The starting design is an antibody Fv set against a secretion system C-terminal sorting domain-containing protein from Cytophagales. The target sequence may cover just one domain of that protein.

Target: MNTYQDSVKHLLNIEVGIKTLENVKVTLYNMFGQAVLSTITNISNGKVTLKVATLSHGTYQAHIQTADRLVVKRVVKQ

Starting design: VH: EVQLVESGGGLVQPKGSLKLSCAASGFTFSDFNMNWVRQAPGKGLEWVARILSKSYGSVTYYADSVKDRFTISRDDSQSMLYLQMNNLKTEDTAMYYCVRIPIYYWGQGTSVTVSS VL: DIQMTQSPASLSASVGETVTITCRASGNVKNFLAWFQQKQGKSPQLLVYNAFLLGDGVPSRFSGSGSGTQYSLKINSLQPEDFGSYYCQHNDEYSLTFGGGTKLEIK

This is the structural model for those sequences.
């Protein structure tokens, strides 16, 4: 799993392995498929960064959508 | 492109059994929760069953109306979703849809008719 | 456990009008509510999720709002392709629950 967190700033960094100049839609889903966070951001150095202060500890699925691709990553908030 | 293709519907007598299949392609099937949703002729949508993704242990949930009669399952190696329907009743007559969550994609449906 | 009451059951409107469809829940659904459109003879399609977020490719004339137990779908400036059936849906931890549907017909 290519993720890491900054617990002091409540940041979650997700390596997605895609390089694009376009903004991407990022959505976090809990285990029941509920969208608990959704934002439009960019990919910087193959990563997206999310503010996750409002999320409970646990496992989530991150969906990173570009115009022509969908990348799904399993992420854990500690 | 994402596709969900249901099959296995047909005409069956009450108390009979039927197994529905849904072939998934165009996405990593094991990453998604999957559902069956049905629609009786001329009626609204009714959720039937859910199976969570592999990473969540493929846990299953059922609507009260089908509990103990229907079994949802998945084969992640073949990207297949199944619904085993036992002890069928006339009120199970419906179009059955395979639905991907969290990003919703609906199949075209397969028709089940339970009639004497 | 949560029941979804959708109103109205049917609605007639003209192209260019603005309409609102309402979904009331028997308990707090915490914005885990989606709206779907179903055209005659077709599968449902996502319009809104998380109460207010548009699905991909959905025109901006659609909008969702509400919180707690009361939610609405608004369609501004109706187009010919907007006529059909609409359903709200709650995504609970264990199950999905649909509203009874609203049939939107051309006047």
């Amino acid at each position: 799993m290519n993720t890491y967190q900054d617990s002091v700033k409540h940041l979650l960094n997700i390596e997605v392995g895609i390089k694009t100049l376009e903004n991407v839609k990022v959505t976090l889903y809990n285990m029941f498929g509920q969208a608990v966070l959704s934002t439009i951001t960019n990919i910087s150095n193959g990563k997206v960064t999310l503010k996750v202060a409002t999320l409970s500890h646990g496992t989530y699925q991150a969906h990173i959508q570009t115009a022509d691709r969908l990348v799904v990553k399993r992420v854990v908030k500690q | 492109e994402v596709q969900l293709v249901e099959s296995g519907g047909g005409l069956v007598q009450p108390k009979g059994s039927l197994k529905l299949s849904c072939a998934a392609s165009g996405f990593t099937f094991s990453d998604f929760n999957m559902n069956w949703v049905r629609q009786a002729p001329g009626k609204g949508l009714e959720w039937v069953a859910r199976i969570l993704s592999k990473s969540y242990g493929s846990v299953t949930y059922y609507a009260d109306s089908v509990k103990d009669r229907f079994t949802i399952s998945r084969d992640d190696s073949q990207s297949m979703l199944y619904l085993q329907m036992n002890n069928l009743k006339t009120e199970d007559t419906a179009m059955y849809y395979c639905v991907r969550i969290p990003i919703y994609y609906w199949g075209q449906g397969t028709s089940v008719t339970v009639s004497s | 456990d949560i029941q979804m009451t959708q109103s109205p059951a049917s609605l007639s409107a003209s192209v260019g009008e603005t309409v609102t469809i309402t979904c009331r829940a028997s308990g707090n659904v915490k914005n885990f509510l989606a709206w779907f459109q179903q055209k005659q003879g077709k599968s449902p399609q996502l319009l809104v999720y998380n109460a207010f977020l548009l699905g991909d490719g959905v025109p901006s004339r659609f909008s969702g709002s509400g919180s707690g137990t009361q939610y609405s779908l608004k369609i501004n400036s109706l187009q010919p392709e907007d006529f059909g059936s609409y359903y709200c849906q709650h995504n609970d931890e264990y199950s999905l629950t649909f509203g009874g549907g609203t049939k939107l017909e051309i006047k």

The prefixes H: and L: mark the binder's heavy and light chains, and unprefixed residues belong to the target. Numbering is sequential along each chain. All structures, and the direction of every change in binding, come from computation and have not been checked by experiment.

The Fv sits over a target loop, Met31 to Ala35, and the neighbouring strands. H:Asn33, H:Arg50 and L:Asn91 hydrogen-bond to the loop's backbone, while H:Tyr56, L:Phe32 and L:Glu93 rest against its residues. On the strands, CDR-H3 covers Tyr29 and His63, H:Asp31 and H:Ser53 hydrogen-bond to Gln61, and L:Tyr49 bonds to Lys25. This design is the first current lead.

## Trial 1: L:Glu93

The swap L:p.Glu93Lys is predicted to be harmless but no improvement, so it is not kept. This CDR-L3 residue lies against target Phe32 with either charge, which suggests that the contact uses the aliphatic stem common to both side chains. H:Arg50 loses its hydrogen bond to the loop and L:Asn91 its packing against Gln34, at no evident net cost.

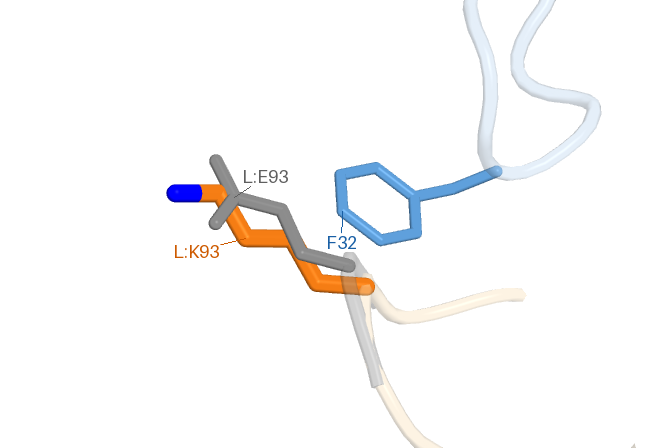
L:p.Glu93Lys beside target Phe32, with the old side chain in gray, the new one in orange and the target in blue. Throughout, dashed lines are the polar contacts of just the one model drawn; the text counts only contacts that most of the models share.

## Trial 2: H:Phe32 and H:Ser55

With H:p.Phe32Asn + H:p.Ser55Arg, predicted binding is much weaker. In the current lead, H:Phe32 of CDR-H1 leans on His63, and H:Ser55 of CDR-H2 only grazes Gln61 and Arg74. The variant cannot be placed reliably. Losing an aromatic face could hurt, as could bringing a positive charge near Arg74, but the effects cannot be separated.

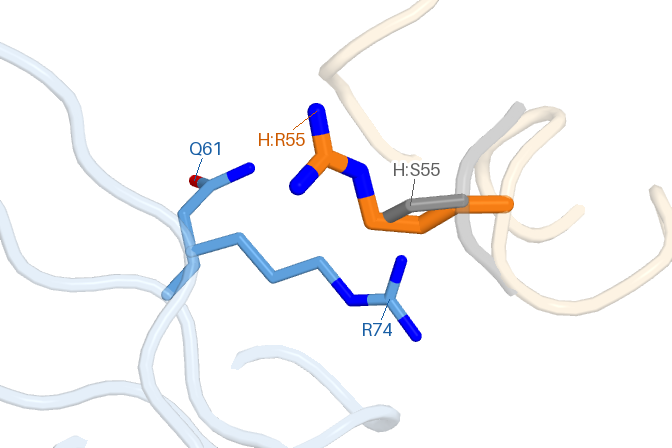
H:p.Ser55Arg near target Gln61 and Arg74.

## Trial 3: H:Tyr56 and L:Phe32

H:p.Tyr56Lys + L:p.Phe32Leu is expected to reduce affinity sharply. H:Tyr56 of CDR-H2 covers Met31 and Thr59 and hydrogen-bonds to the Thr59 backbone, while L:Phe32 of CDR-L1 spans Gln34, Ala35 and Val36. The swaps remove broad rings from both ends of the target loop. That may explain the loss, though there is no trustworthy pose to show what the replacements do.

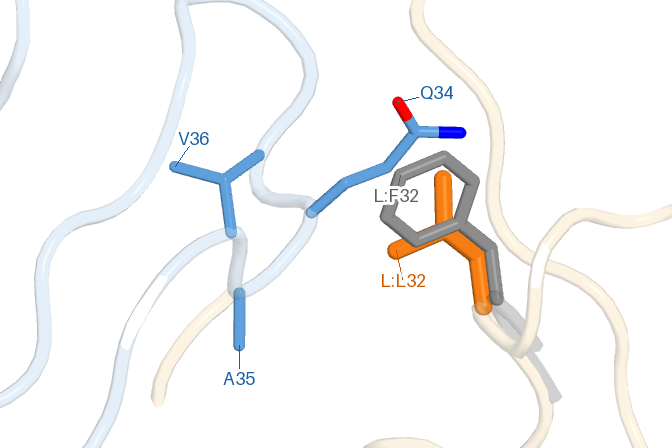
L:p.Phe32Leu overlaid on the earlier design's pose, with target Gln34, Ala35 and Val36.

## Trial 4: H:Phe32, H:Asn33 and L:Phe32

The combination H:p.Phe32Tyr + H:p.Asn33Leu + L:p.Phe32Tyr is predicted to be helpful and becomes the current lead. H:Tyr32 keeps a ring against His63. Beside it in CDR-H1, H:Leu33 trades asparagine's hydrogen bond to the Met31 backbone for packing against target Phe32. L:Tyr32 narrows its contact to Gln34, and L:Asn50 takes up Ala35.

Elsewhere, H:Asp31 leaves Val72, H:Arg50 loses its bond to the loop, and L:Asn91 stops packing against Gln34. Covering a target phenyl ring with leucine plausibly outweighs these losses, but none of the swaps is tested alone.

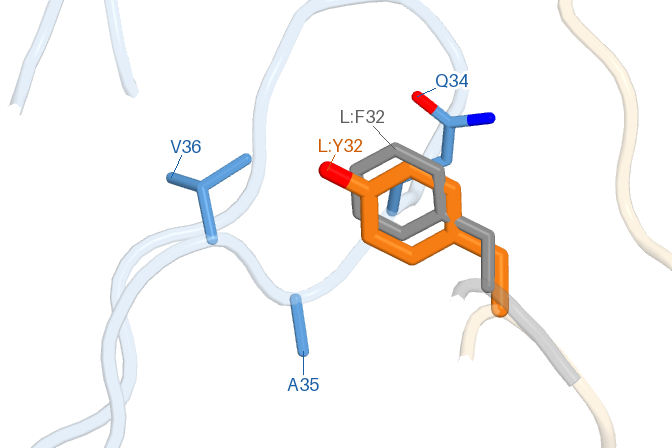
L:p.Phe32Tyr alongside target Gln34, Ala35 and Val36.

## Trial 5: H:Ser55, H:Ile101 and L:Glu93

H:p.Ser55Trp + H:p.Ile101Thr + L:p.Glu93Tyr is predicted to be very harmful. Beforehand, H:Ser55 just reaches Arg74, H:Ile101 of CDR-H3 sits against Gly33, and L:Glu93 flanks target Phe32. Afterwards, the binding geometry is uncertain. The new rings may crowd the interface, or the smaller, more polar threonine may cover the glycine less well.

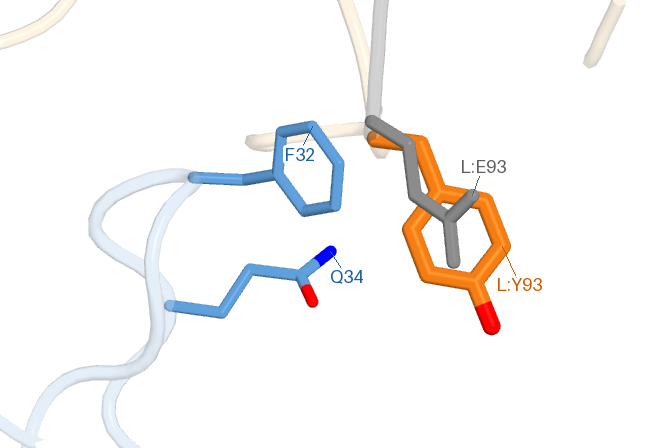
L:p.Glu93Tyr with target Phe32 and Gln34.

## Trial 6: H:Arg50

On its own, H:p.Arg50Gln makes predicted binding much weaker. This CDR-H2 arginine only brushes target Phe32 in the current lead, and the variant has no dependable pose, so direct contacts do not explain the size of the loss. Its length or charge may help organise the surrounding binder loops.

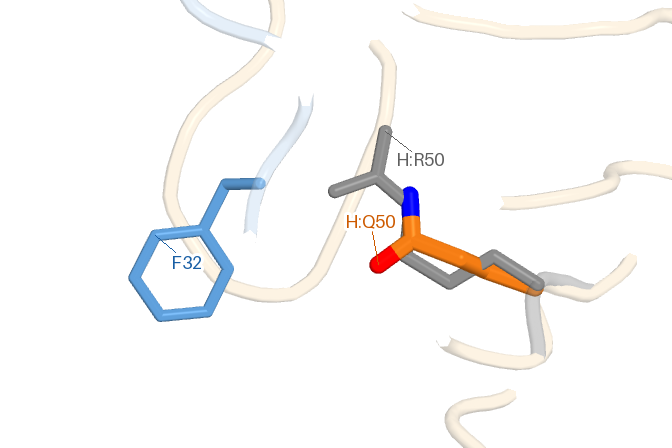
H:p.Arg50Gln superimposed on the earlier design's pose, near target Phe32.

## Trial 7: H:Tyr56, H:Ile103 and L:Asn91

Together, H:p.Tyr56Thr + H:p.Ile103Lys + L:p.Asn91Arg are expected to reduce affinity greatly. They remove the ring over Met31 and Thr59 and put a charge where CDR-H3 meets His63. They also replace the CDR-L3 amide that hydrogen-bonds to the backbone of target Phe32 and Gly33. Arginine is probably too long to reproduce those bonds, but with no reliable pose any of the swaps could be responsible.

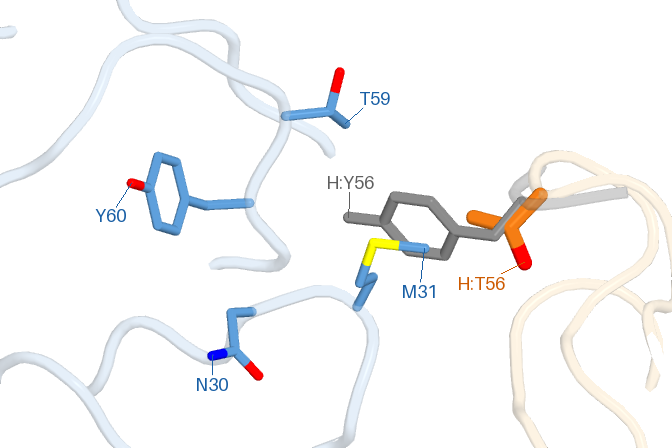
H:p.Tyr56Thr placed on the earlier design's pose, with target Asn30, Met31, Thr59 and Tyr60.

## Trial 8: H:Tyr56 and L:Glu93

With H:p.Tyr56Asn + L:p.Glu93Lys, predicted binding is stronger, and both swaps enter the current lead. H:Asn56 stays against Met31 but lets go of Thr59, while L:Lys93 lies along target Phe32 as glutamate does. H:Tyr32 and H:Pro102 now meet Gln61, and L:Leu53 meets Lys25. The L:Tyr49 bond to Lys25 and the L:Asn50 contact with Ala35 disappear.

The lysine swap is neutral in trial 1, which hints that asparagine contributes, although the background has since changed. At least in this combination, neither a ring at H:56 nor its bond to Thr59 is needed.

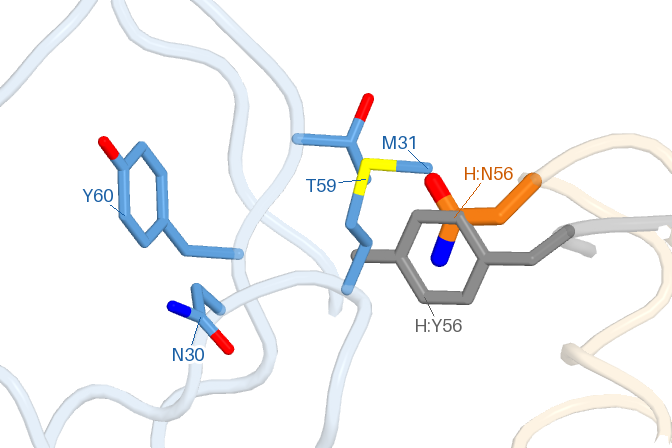
H:p.Tyr56Asn among target Asn30, Met31, Thr59 and Tyr60.

## Trial 9: H:Ile103

H:p.Ile103Pro is expected to enhance affinity and is carried forward. Isoleucine presses against His63, whereas proline only skims Tyr29 and His63. L:Asn50 regains Ala35, while H:Pro102 leaves Gln61 and L:Leu53 eases off Lys25. These contacts do not readily explain a gain. Proline restricts the backbone, and placing one directly after H:Pro102 may hold CDR-H3 in a shape suited to the target.

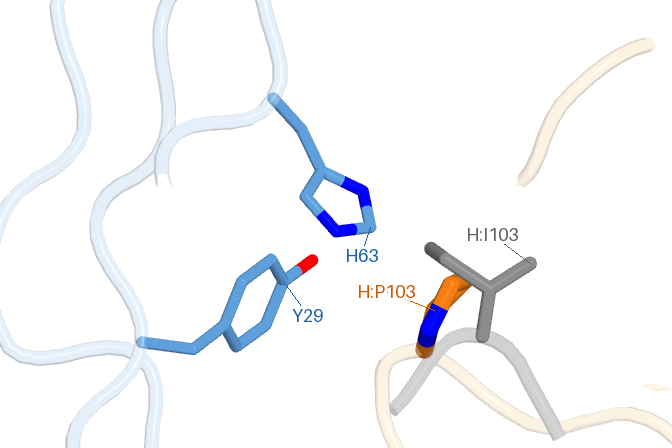
H:p.Ile103Pro next to target Tyr29 and His63.

## Trial 10: H:Asp31 and L:Asp92

H:p.Asp31Phe + L:p.Asp92Gly leaves predicted binding about the same, and the current lead stands. In CDR-H1, position H:31 hydrogen-bonds to Gln61 through its backbone, which phenylalanine preserves. In CDR-L3, L:Asp92 only grazes Gln34, and glycine makes similarly faint contact with target Phe32 and Gln34. Neither acidic side chain appears to contribute much.

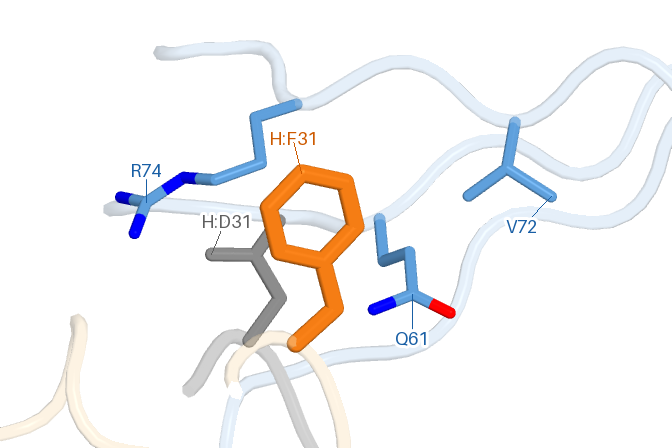
H:p.Asp31Phe with target Gln61, Val72 and Arg74.

## Trial 11: H:Leu52

The swap H:p.Leu52Asn is predicted to be harmless, though it brings no gain and is dropped. This CDR-H2 leucine rests against target Phe32, while asparagine makes only light contact with that ring and Met31. The packing may be dispensable because H:Leu33 and L:Lys93 also cover the ring.

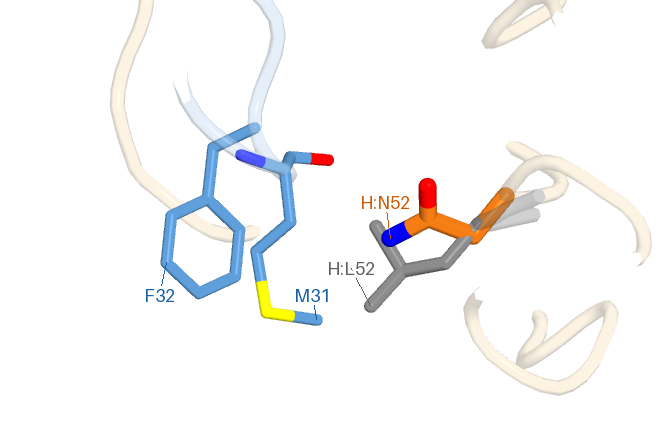
H:p.Leu52Asn beside target Met31 and Phe32.

## Trial 12: L:Leu33

After L:p.Leu33Val, predicted binding is essentially unchanged, and leucine stays. Neither side chain makes lasting contact with the target from this CDR-L1 position. A smaller hydrophobic residue presumably leaves the neighbouring L:Tyr32 adequately supported.

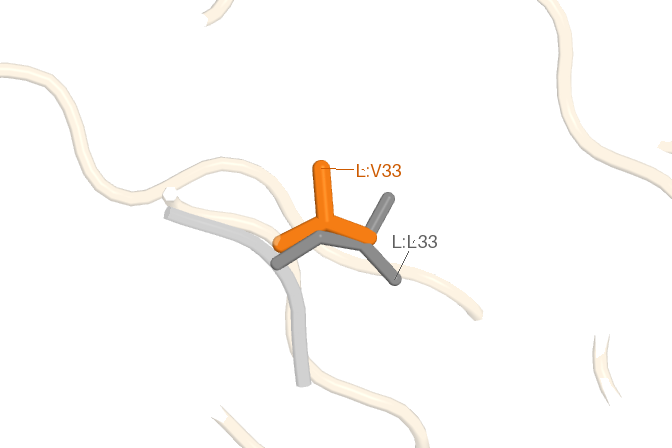
L:p.Leu33Val, with no target residue near enough to draw.

## Trial 13: H:Asn56

H:p.Asn56Val is predicted to be harmful. Both residues lie against Met31, so the contacts do not account for the difference. Valine branches close to the backbone and has no polar group, and either feature might suit this part of CDR-H2 poorly. Threonine is similarly branched, but its variant in trial 7, like the lysine variant in trial 3, carries other swaps and cannot settle the question.

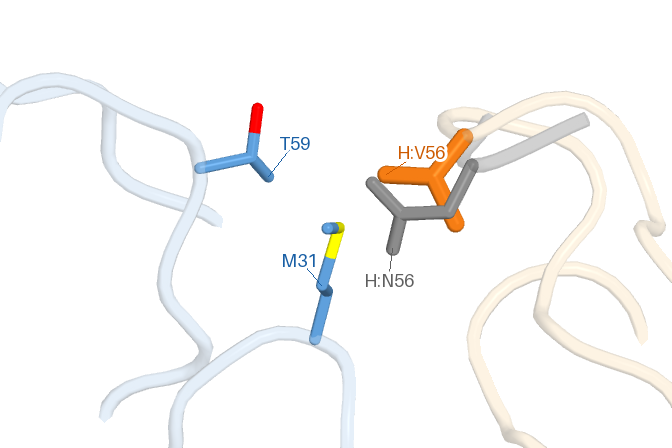
H:p.Asn56Val near target Met31 and Thr59.

## Trial 14: H:Arg100

With H:p.Arg100Ser, predicted binding is weaker. The CDR-H3 arginine just reaches His63, and serine has no consistent target contact. H:Pro102 now rests on His63, while H:Tyr32 loses Gln61. These shifts suggest that the arginine matters by positioning its neighbours.

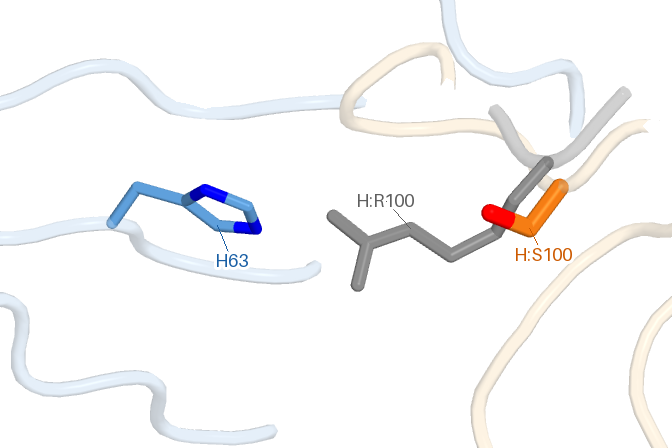
H:p.Arg100Ser with target His63.

## Trial 15: H:Leu52, L:Leu53 and L:Asn91

H:p.Leu52Ile + L:p.Leu53Ile + L:p.Asn91Tyr is expected to reduce affinity severely. H:Ile52 keeps target Phe32 and adds Met31, and L:Ile53 in CDR-L2 grazes Lys25 and Ser38 as leucine does. L:Tyr91 leans on Gln34, but the hydrogen bonds from this position to target Phe32, Gly33 and Gln34 are gone.

New bonds from L:Tyr49 to Tyr29 and from L:Asn50 to the Ala35 backbone do not compensate. Losing the asparagine's hold on the loop is the likeliest cause and agrees with trial 7, although neither trial isolates it.

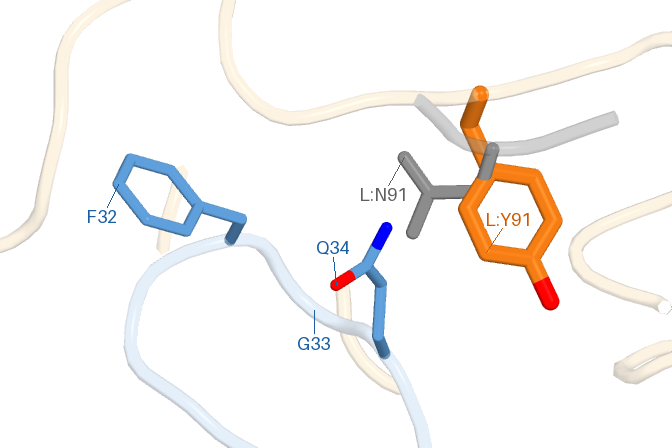
L:p.Asn91Tyr against target Phe32, Gly33 and Gln34.

## The resulting design

The best design overall is the one from trial 9, carrying H:p.Phe32Tyr + H:p.Asn33Leu + H:p.Tyr56Asn + H:p.Ile103Pro + L:p.Phe32Tyr + L:p.Glu93Lys. Its predicted binding is much stronger than the starting design's, and its interface is modelled with moderate confidence.

Final design: VH: EVQLVESGGGLVQPKGSLKLSCAASGFTFSDYLMNWVRQAPGKGLEWVARILSKSNGSVTYYADSVKDRFTISRDDSQSMLYLQMNNLKTEDTAMYYCVRIPPYYWGQGTSVTVSS VL: DIQMTQSPASLSASVGETVTITCRASGNVKNYLAWFQQKQGKSPQLLVYNAFLLGDGVPSRFSGSGSGTQYSLKINSLQPEDFGSYYCQHNDKYSLTFGGGTKLEIK

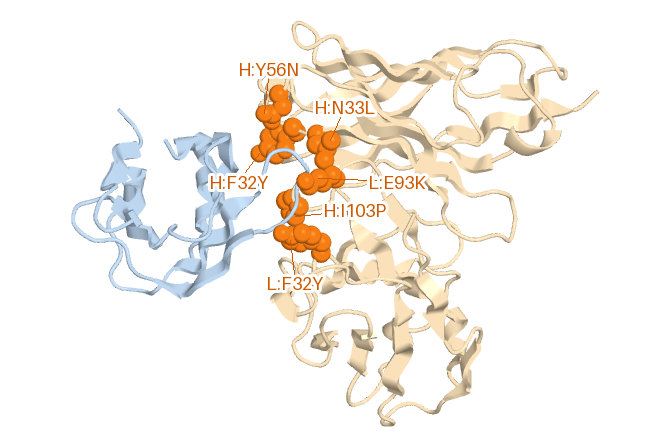
The whole final complex, with the target in pale blue, the binder in pale orange and side chains that differ from the start as orange spheres.

## What this target wants

The predictions favor a binder that hydrogen-bonds to the backbone of the Met31 to Ala35 loop and covers its side chains. A compact amide at L:91 supplies the backbone bonds. Aliphatic surface from H:Leu33, H:Leu52 and L:Lys93 surrounds target Phe32, though H:52 tolerates asparagine. H:Asn56 meets Met31, the nonpolar H:Ile101 and H:Pro102 cover Gly33, and the L:Tyr32 ring lies against Gln34.

On the strands, the favored design reaches Gln61 with the H:Tyr32 ring and the H:31 backbone, rests H:Pro102 on Tyr29, and bonds to Lys25 through L:Tyr49 and the L:Leu54 backbone. Proline is preferred to isoleucine at H:103.

The clearest predicted liabilities are valine at H:56, glutamine at H:50 and serine at H:100, so both arginines are worth keeping despite their faint contacts. Less directly, the combined swaps argue against bulky residues at L:91 or H:55, and against removing the rings at H:32 and L:32.